Researcher: The target is an Fe-S oxidoreductase from Vulcanisaeta, and the site is its N-terminal strand and the surface beside it. The binder is a 93-residue minibinder.

Target sequence: MAKIRIRLGTVFDDPEFFEVKMNCTKCGKCCLNTQMELLPEDIERITKLGYRLTDFAVFDGEMWRLRNVDGHCVFLNPQTMQCTIYENRPIGCRLYPLVYDDVEGPYIDKECPAWNTVGRNEINRLGKYLPLFIGRARQTNQWVRLRYGVRT

Starting binder: SPNLMAMTEEEFQEFVRQFEERYNVEIEEEGGGLYVTLPLDPNEFRIHSEEELEEFLELLRQIAERAGMPMTEEADRRIRRVYRNVQELRRRQ

Predicted structure:
């Protein structure tokens, strides 16, 4: 007789879990020419604020990513250099400066001025989720097509 | 109901094992997600009333919360649909 497997939840529904502990200077540099991948959970969270998908996201042929306007993330206020949706930031923005390279694996982006304030324990805690994050980000297009894709 | 958030990891895993045995289900963590596998056979499905369903869902919700992967409304709806489908099969037997 058949069984059914149902997904109850995912760690990616809890953005606060992914907030890297560091002495962030809130300089806004990470929001310049962003390439940040969006998860389905990020898109749901941001659209609940009243944004349409195309207001803040672009598809690059593989991934859905944050949209840039005039060289910076659509959500960066260029006068204050602050994110206008800070409390609702995508998970990748919370992980930054922890990032993942397909060849080299997890690493720390030293272009963040506070990169060296990320402690070893924090790297160990979050590092194992970076491959899962990228894997989830690769699923976003299929999710978008199912949720929005009557025309696609 | 038990305070799962106060349990040690060992105590929590034993609670989950007992939950799985009680309801004949499997709880798995995979790739950042938490999953439950339910039997569809009425003879293996161990929830027989709406009262038992609500107890099952409440404990499952607490397990998912303790595991850091809170249960979604969609998961809740799908489990309730499974229950209704199994009860329909039982009614025809």
């Amino acid at each position: 007789m058949a069984k059914i497997r149902i997904r109850l939840g995912t760690v990616f529904d809890d953005p606060e879990f992914f907030e890297v502990k560091m002495n962030c200077t809130k300089c806004g540099k990470c929001c310049l020419n962003t390439q940040m991948e969006l998860l389905p959970e990020d898109i749901e969270r941001i659209t609940k604020l009243g944004y349409r998908l195309t207001d803040f996201a672009v598809f690059d042929g593989e991934m859905w990513r944050l949209r840039n306007v005039d060289g910076h993330c659509v959500f960066l206020n260029p006068q204050t250099m602050q994110c206008t949706i800070y409390e609702n930031r995508p998970i990748g923005c919370r992980l930054y400066p922890l990032v993942y390279d397909d060849v080299e694996g997890p690493y720390i982006d030293k272009e963040c001025p506070a990169w060296n304030t990320v402690g070893r324990n924090e790297i160990n805690r979050l590092g194992k989720y970076l491959p899962l994050f990228i894997g989830r980000a690769r699923q976003t297009n299929q999710w978008v097509r199912l949720r929005y894709g009557v025309r696609t | 109901s038990p305070n799962l958030m106060a349990m040690t990891e060992e105590e929590f895993q034993e609670f989950v094992r007992q939950f799985e045995e009680r309801y004949n289900v499997e709880i798995e963590e995979e790739g950042g997600g938490l999953y439950v596998t339910l039997p569809l056979d009425p003879n293996e499905f161990r929830i027989h009333s709406e009262e038992e369903l609500e107890e099952f869902l409440e404990l499952l919700r607490q397990i998912a919360e303790r595991a850091g992967m809170p249960m979604t409304e969609e998961a809740d709806r799908r489990i309730r649909r499974v229950y209704r489908n199994v009860q329909e099969l039982r009614r025809r037997q």

How do they fit together?

Modeller: All structures and binding changes here are computed predictions, with no measurement to confirm them. The binder's second strand pairs with the target strand through backbone hydrogen bonds from Leu34, Val36 and Leu38. Nonpolar binder side chains surround target Leu8, while binder Glu28 and Glu30 form salt bridges with target Arg5.

Researcher: The starting binder is the current lead. What about replacing its leucine 34 with tyrosine and leucine 40 with asparagine?

Modeller: The predicted effect is neutral, so the lead stays. Tyr34 keeps the backbone bonds to target Leu8 and Gly9, and loop residue Asn40 keeps the one to target Ala2. Some packing, including against target Lys3, disappears, but the preserved strand pairing may explain the tolerance.

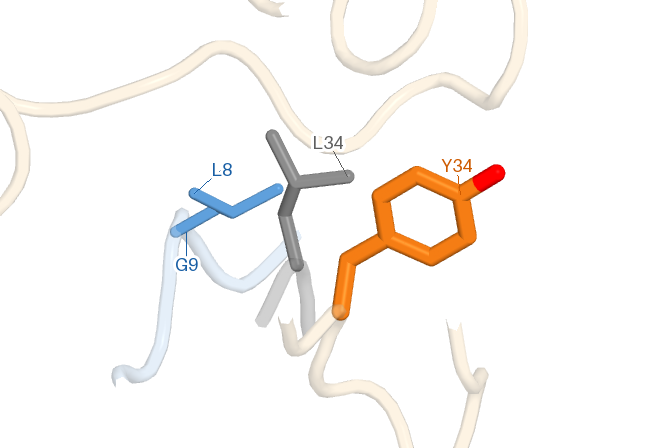
Leucine 34 to tyrosine beside target Leu8 and Gly9, with the old side chain gray, the new one orange and target residues blue. Here and below, any dashes link polar atoms that lie close in one sampled model; a bond that most other predictions lack is treated as absent in the text.

Researcher: And glycine 32 to leucine, in the loop before the second strand?

Modeller: Again the predicted effect is neutral, and the replacement is dropped. Leucine rests against target Val11, Phe12 and Leu132, but glycine's backbone hydrogen bond to target Thr10 is lost. Gain and loss may cancel.

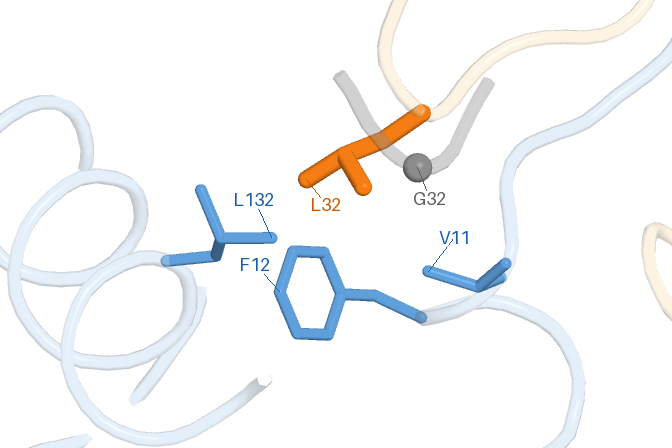
Glycine 32 to leucine, with target Val11, Phe12 and Leu132.

Researcher: Next door, what does glycine 31 to phenylalanine do?

Modeller: Its predicted effect is positive, making this design the current lead. Glycine only grazes target Leu132, whereas the ring lies against Gly135 and Arg136 on a target helix. Having no side chain, Gly135 probably leaves a flat patch that suits an aromatic ring.

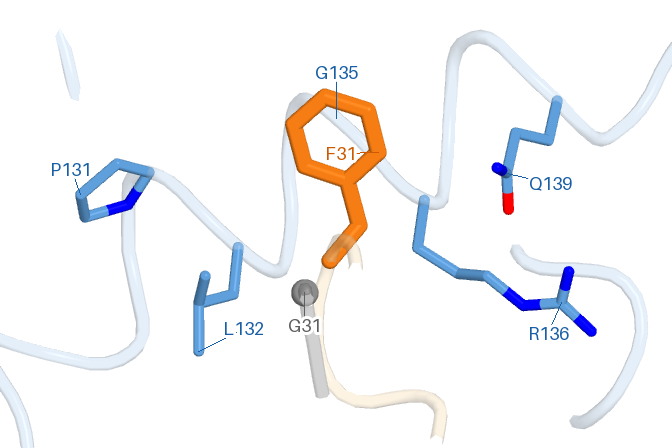
Glycine 31 to phenylalanine, with target Leu132, Gly135, Arg136 and Gln139.

Researcher: How about alanine 75 to glutamine, in the third helix?

Modeller: That has a negative predicted effect. Glutamine reaches target Arg7 as well as Leu8, but binder Thr72 loses its backbone bond to that leucine, and binder Tyr35 loses contact with target Ile6. The longer side chain may crowd the strand.

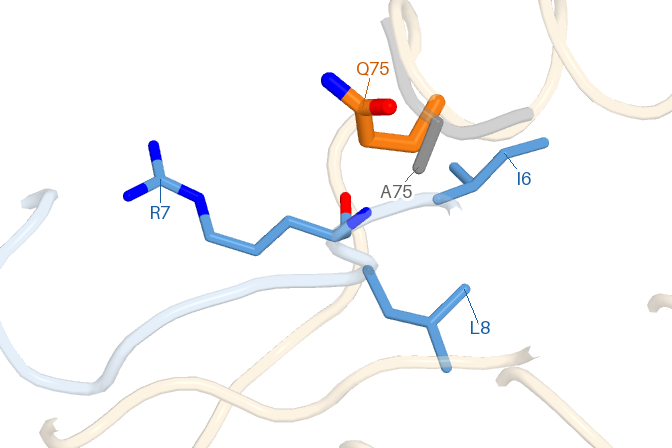
Alanine 75 to glutamine near target Ile6, Arg7 and Leu8, with the old binder superimposed on the new pose.

Researcher: In the same helix, isoleucine 79 to phenylalanine?

Modeller: Here too the predicted effect is negative. Isoleucine touches target Ile6, and the ring adds target Leu8, but binder Tyr35 again parts from Ile6. Extra bulk seems to disturb the neighbouring packing.

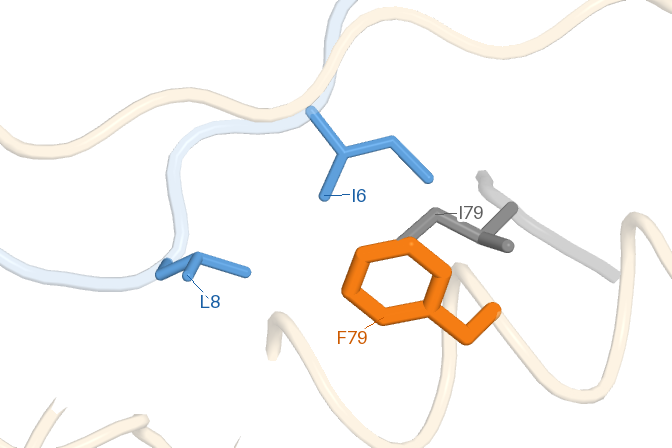
Isoleucine 79 to phenylalanine, with target Ile6 and Leu8.

Researcher: What happens with leucine 60 to tyrosine plus proline 70 to threonine?

Modeller: The predicted effect is strongly negative. In the current lead, Leu60 in the second helix meets target Leu8, and loop residue Pro70 just brushes target Leu8 and Gly9. This design has no reliable bound arrangement, so its contacts are unknown. Tyrosine might overfill the space, or losing proline might loosen the loop.

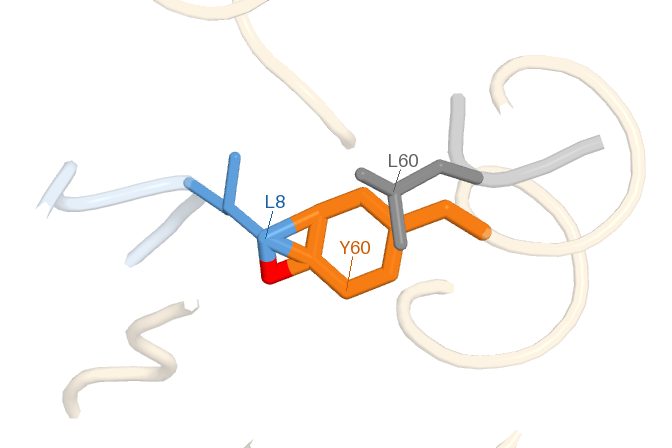
Leucine 60 to tyrosine, with target Leu8.

Researcher: And glycine 33 to asparagine, in the second strand?

Modeller: A large positive effect is predicted, and this becomes the current lead. Glycine hardly engages target Gly9 and Thr10, while asparagine nestles against target Arg7 and Thr10 and hydrogen-bonds to both. Its amide can donate and accept hydrogen bonds, which probably suits this polar spot. Binder Glu30 also gains a hydrogen bond to target Gln139.

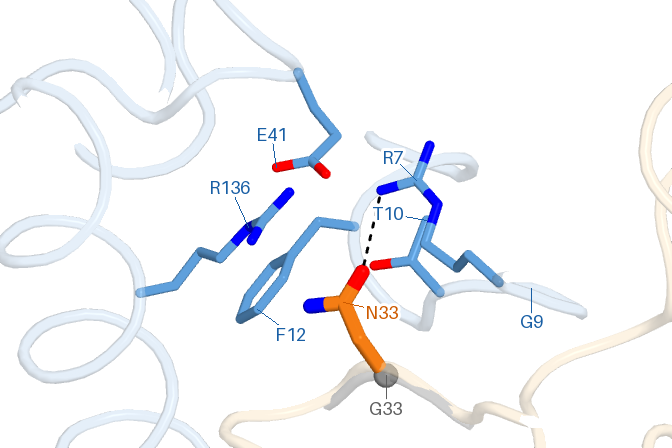
Glycine 33 to asparagine, with target Arg7, Thr10, Glu41 and Arg136.

Researcher: What about threonine 72 to asparagine, in the loop before the third helix?

Modeller: The predicted effect is negative, so threonine stays. Asparagine keeps the backbone pairing with target Leu8 and adds a hydrogen bond to that residue's backbone. The contacts do not explain the decline.

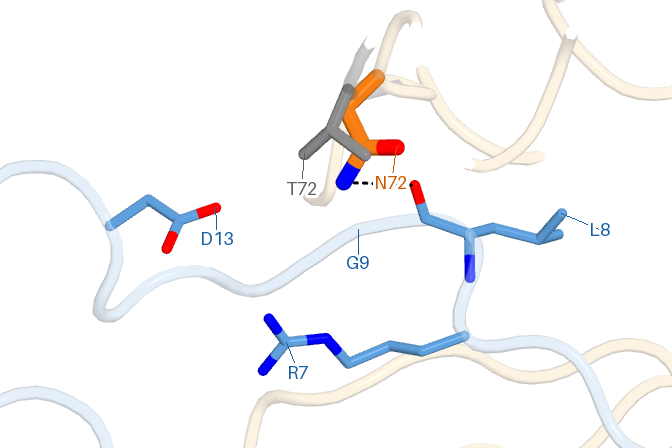
Threonine 72 to asparagine, with target Arg7, Leu8, Gly9 and Asp13.

Researcher: Back on the second strand, tyrosine 35 to valine?

Modeller: This replacement has a strongly negative predicted effect. Tyrosine lies along target Arg5 and Arg7, while valine reaches only Arg5. Binder Thr37 and Leu38 gain packing, but binder Asn33 loses its packing against target Thr10, and the bond to target Gln139 goes. Valine favors strands, yet is probably too short to span both arginines.

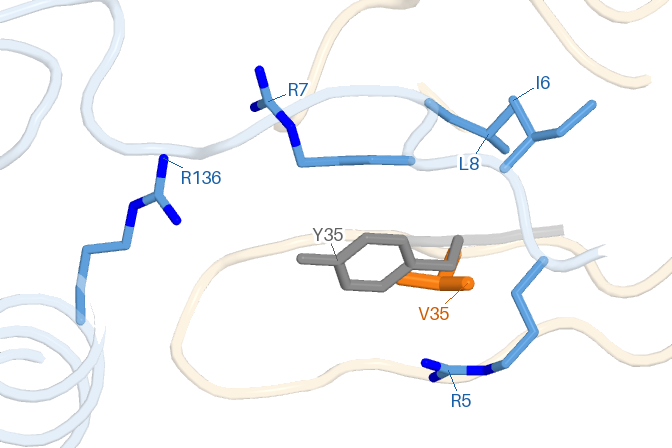
Tyrosine 35 to valine, with target Arg5, Ile6 and Arg7.

Researcher: How does asparagine 33 to aspartate fare together with leucine 40 to isoleucine?

Modeller: For the pair, the predicted effect is strongly negative. Aspartate keeps the hydrogen bond to target Thr10 and gains a salt bridge with target Arg136, but loses the hydrogen bond to target Arg7. Ile40 gives up contact with target Lys3, and binder Glu30 loses target Gln139. A neutral amide may suit position 33 better than a charge, though either replacement could be responsible.

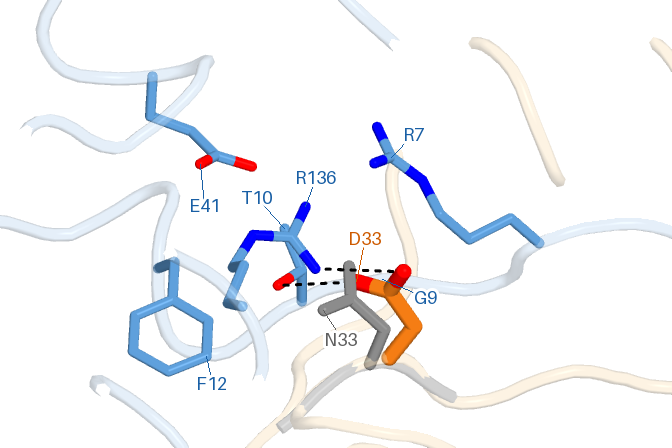
Asparagine 33 to aspartate, with target Arg7, Thr10, Glu41 and Arg136.

Researcher: And leucine 38 to isoleucine with arginine 78 to glutamate?

Modeller: Together their predicted effect is positive, and both enter the current lead. As before, strand position 38 pairs its backbone with target Ile4, and helix position 78 touches target Ile6, so the contacts offer no explanation. Isoleucine's preference for strands could help, as could an acidic residue near this basic target strand, but neither is isolated.

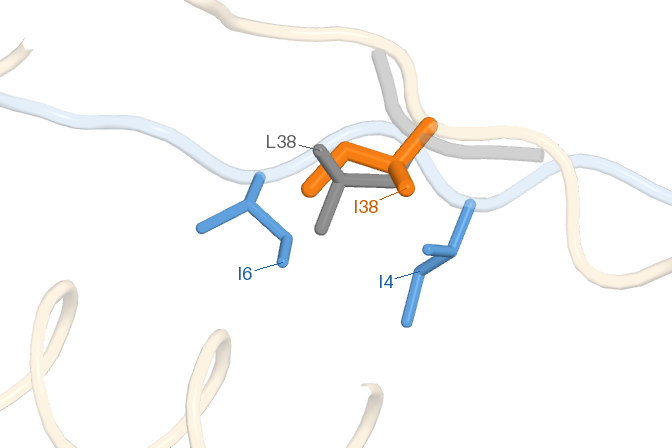
Leucine 38 to isoleucine, with target Ile4 and Ile6.

Researcher: In the loops, what about phenylalanine 31 to asparagine and methionine 69 to tyrosine?

Modeller: The predicted effect is large and negative. Tyr69 covers target Gly9, Thr10 and Val11 as methionine does. Asn31, however, only skims target Phe12 and Leu132, giving up the ring's contacts with target Gly135, Arg136 and Gln139. Packing from other binder residues against target Thr10 and Met1 also goes. Losing the ring is a plausible cause, though tyrosine may contribute.

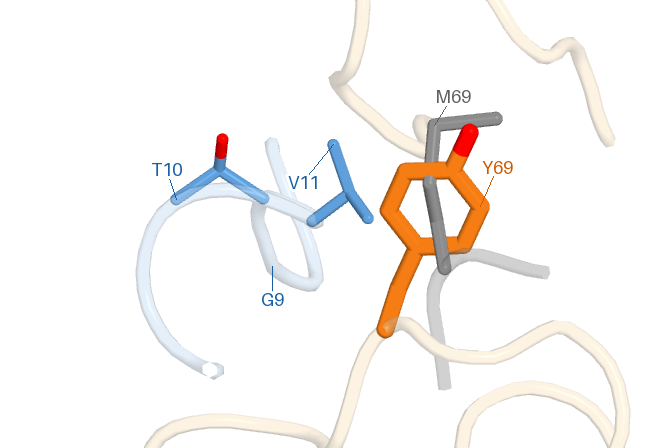
Methionine 69 to tyrosine, with target Gly9, Thr10 and Val11.

Researcher: What does glycine 68 to glutamate do?

Modeller: Its predicted effect is negative. Either residue makes only glancing contact with target Val11, so the interface gives no reason. This loop may need glycine's backbone freedom.

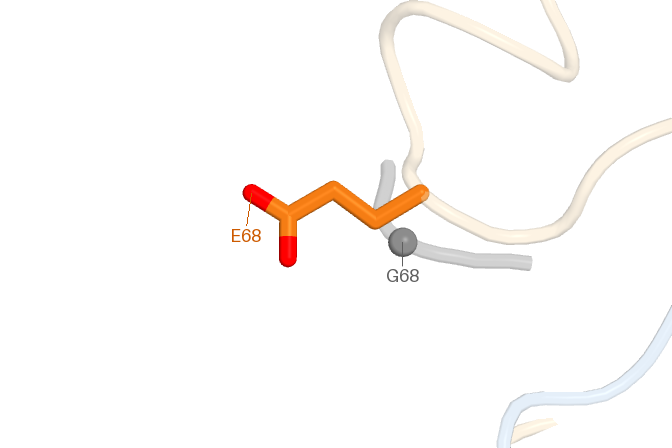
Glycine 68 to glutamate, with no target residue near enough to show.

Researcher: And glutamate 28 to lysine, in the first strand, with alanine 75 to glycine?

Modeller: A strongly negative effect is predicted. Lysine loses the salt bridge to target Arg5, whose charge it shares, and finds no lasting partner. Glycine loses alanine's contact with target Leu8 and may weaken the helix. Binder Thr72 gains a hydrogen bond to that leucine's backbone, apparently not enough to compensate. The two replacements' contributions cannot be separated.

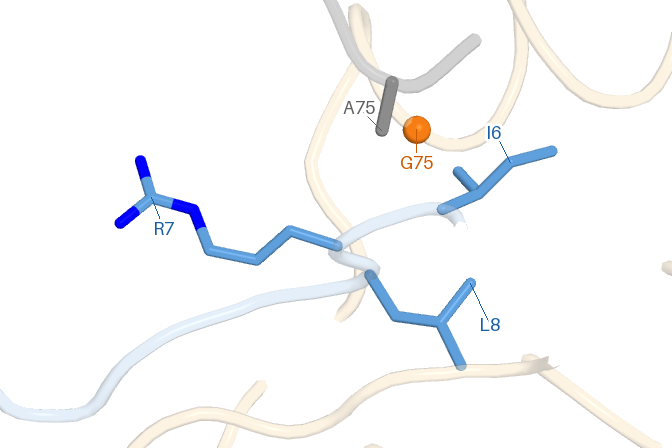
Alanine 75 to glycine, with target Ile6, Arg7 and Leu8.

Researcher: What about phenylalanine 31 to glycine on its own?

Modeller: The predicted effect of this reversal is strongly negative. Packing against target Gly135, Arg136 and Gln139 disappears, along with hydrogen bonds from binder Glu30 to target Gln139 and from binder Asn33 to target Arg7. This suggests the ring also holds its polar neighbours in place.

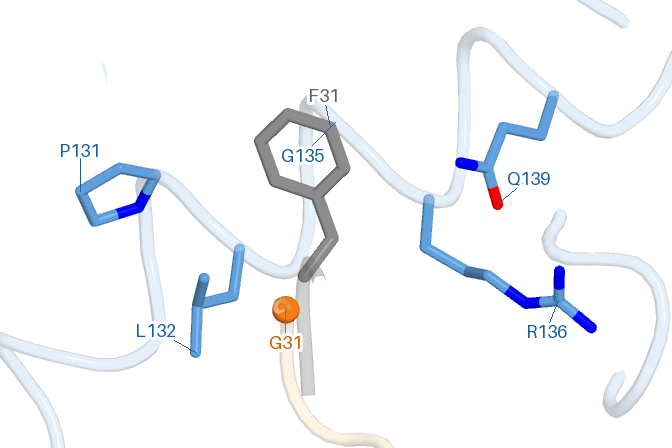
Phenylalanine 31 to glycine, with target Leu132, Gly135, Arg136 and Gln139.

Researcher: Which design is best overall?

Modeller: The one combining glycine 31 to phenylalanine, glycine 33 to asparagine, leucine 38 to isoleucine and arginine 78 to glutamate. Against the start, the predicted effect is strongly positive, and the interface is modelled with confidence.

Final sequence: SPNLMAMTEEEFQEFVRQFEERYNVEIEEEFGNLYVTIPLDPNEFRIHSEEELEEFLELLRQIAERAGMPMTEEADREIRRVYRNVQELRRRQ

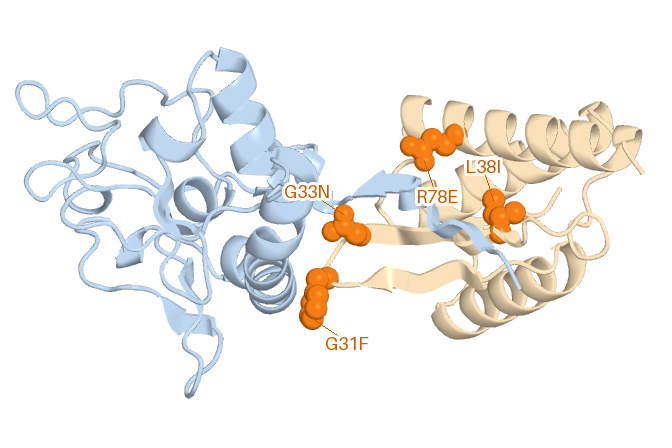
The whole final complex, with the target pale blue, the binder pale orange and side chains that differ from the start as orange spheres.

Researcher: So what does this target want from a binder?

Modeller: The predictions favor a strand that pairs with the target's N-terminal strand through binder positions 34, 36 and 38, with snug nonpolar packing around target Ile6 and Leu8 from Leu60, Ala75 and Ile79. They favor an aromatic ring at binder position 31 against the target helix, an amide at 33 for target Arg7 and Thr10, and tyrosine at 35 across target Arg5 and Arg7. The best design also keeps glutamates at 28 and 30 facing target Arg5, while binder Ile38 and Glu78 are supported only as a pair.

On the binder, the predictions argue against adding bulk at 75 or 79, shrinking 31 or 35, and placing glutamate at 68 or asparagine at 72. Lysine at 28, aspartate at 33, tyrosine at 60 and glycine at 75 are suspect, though each appears only alongside another replacement.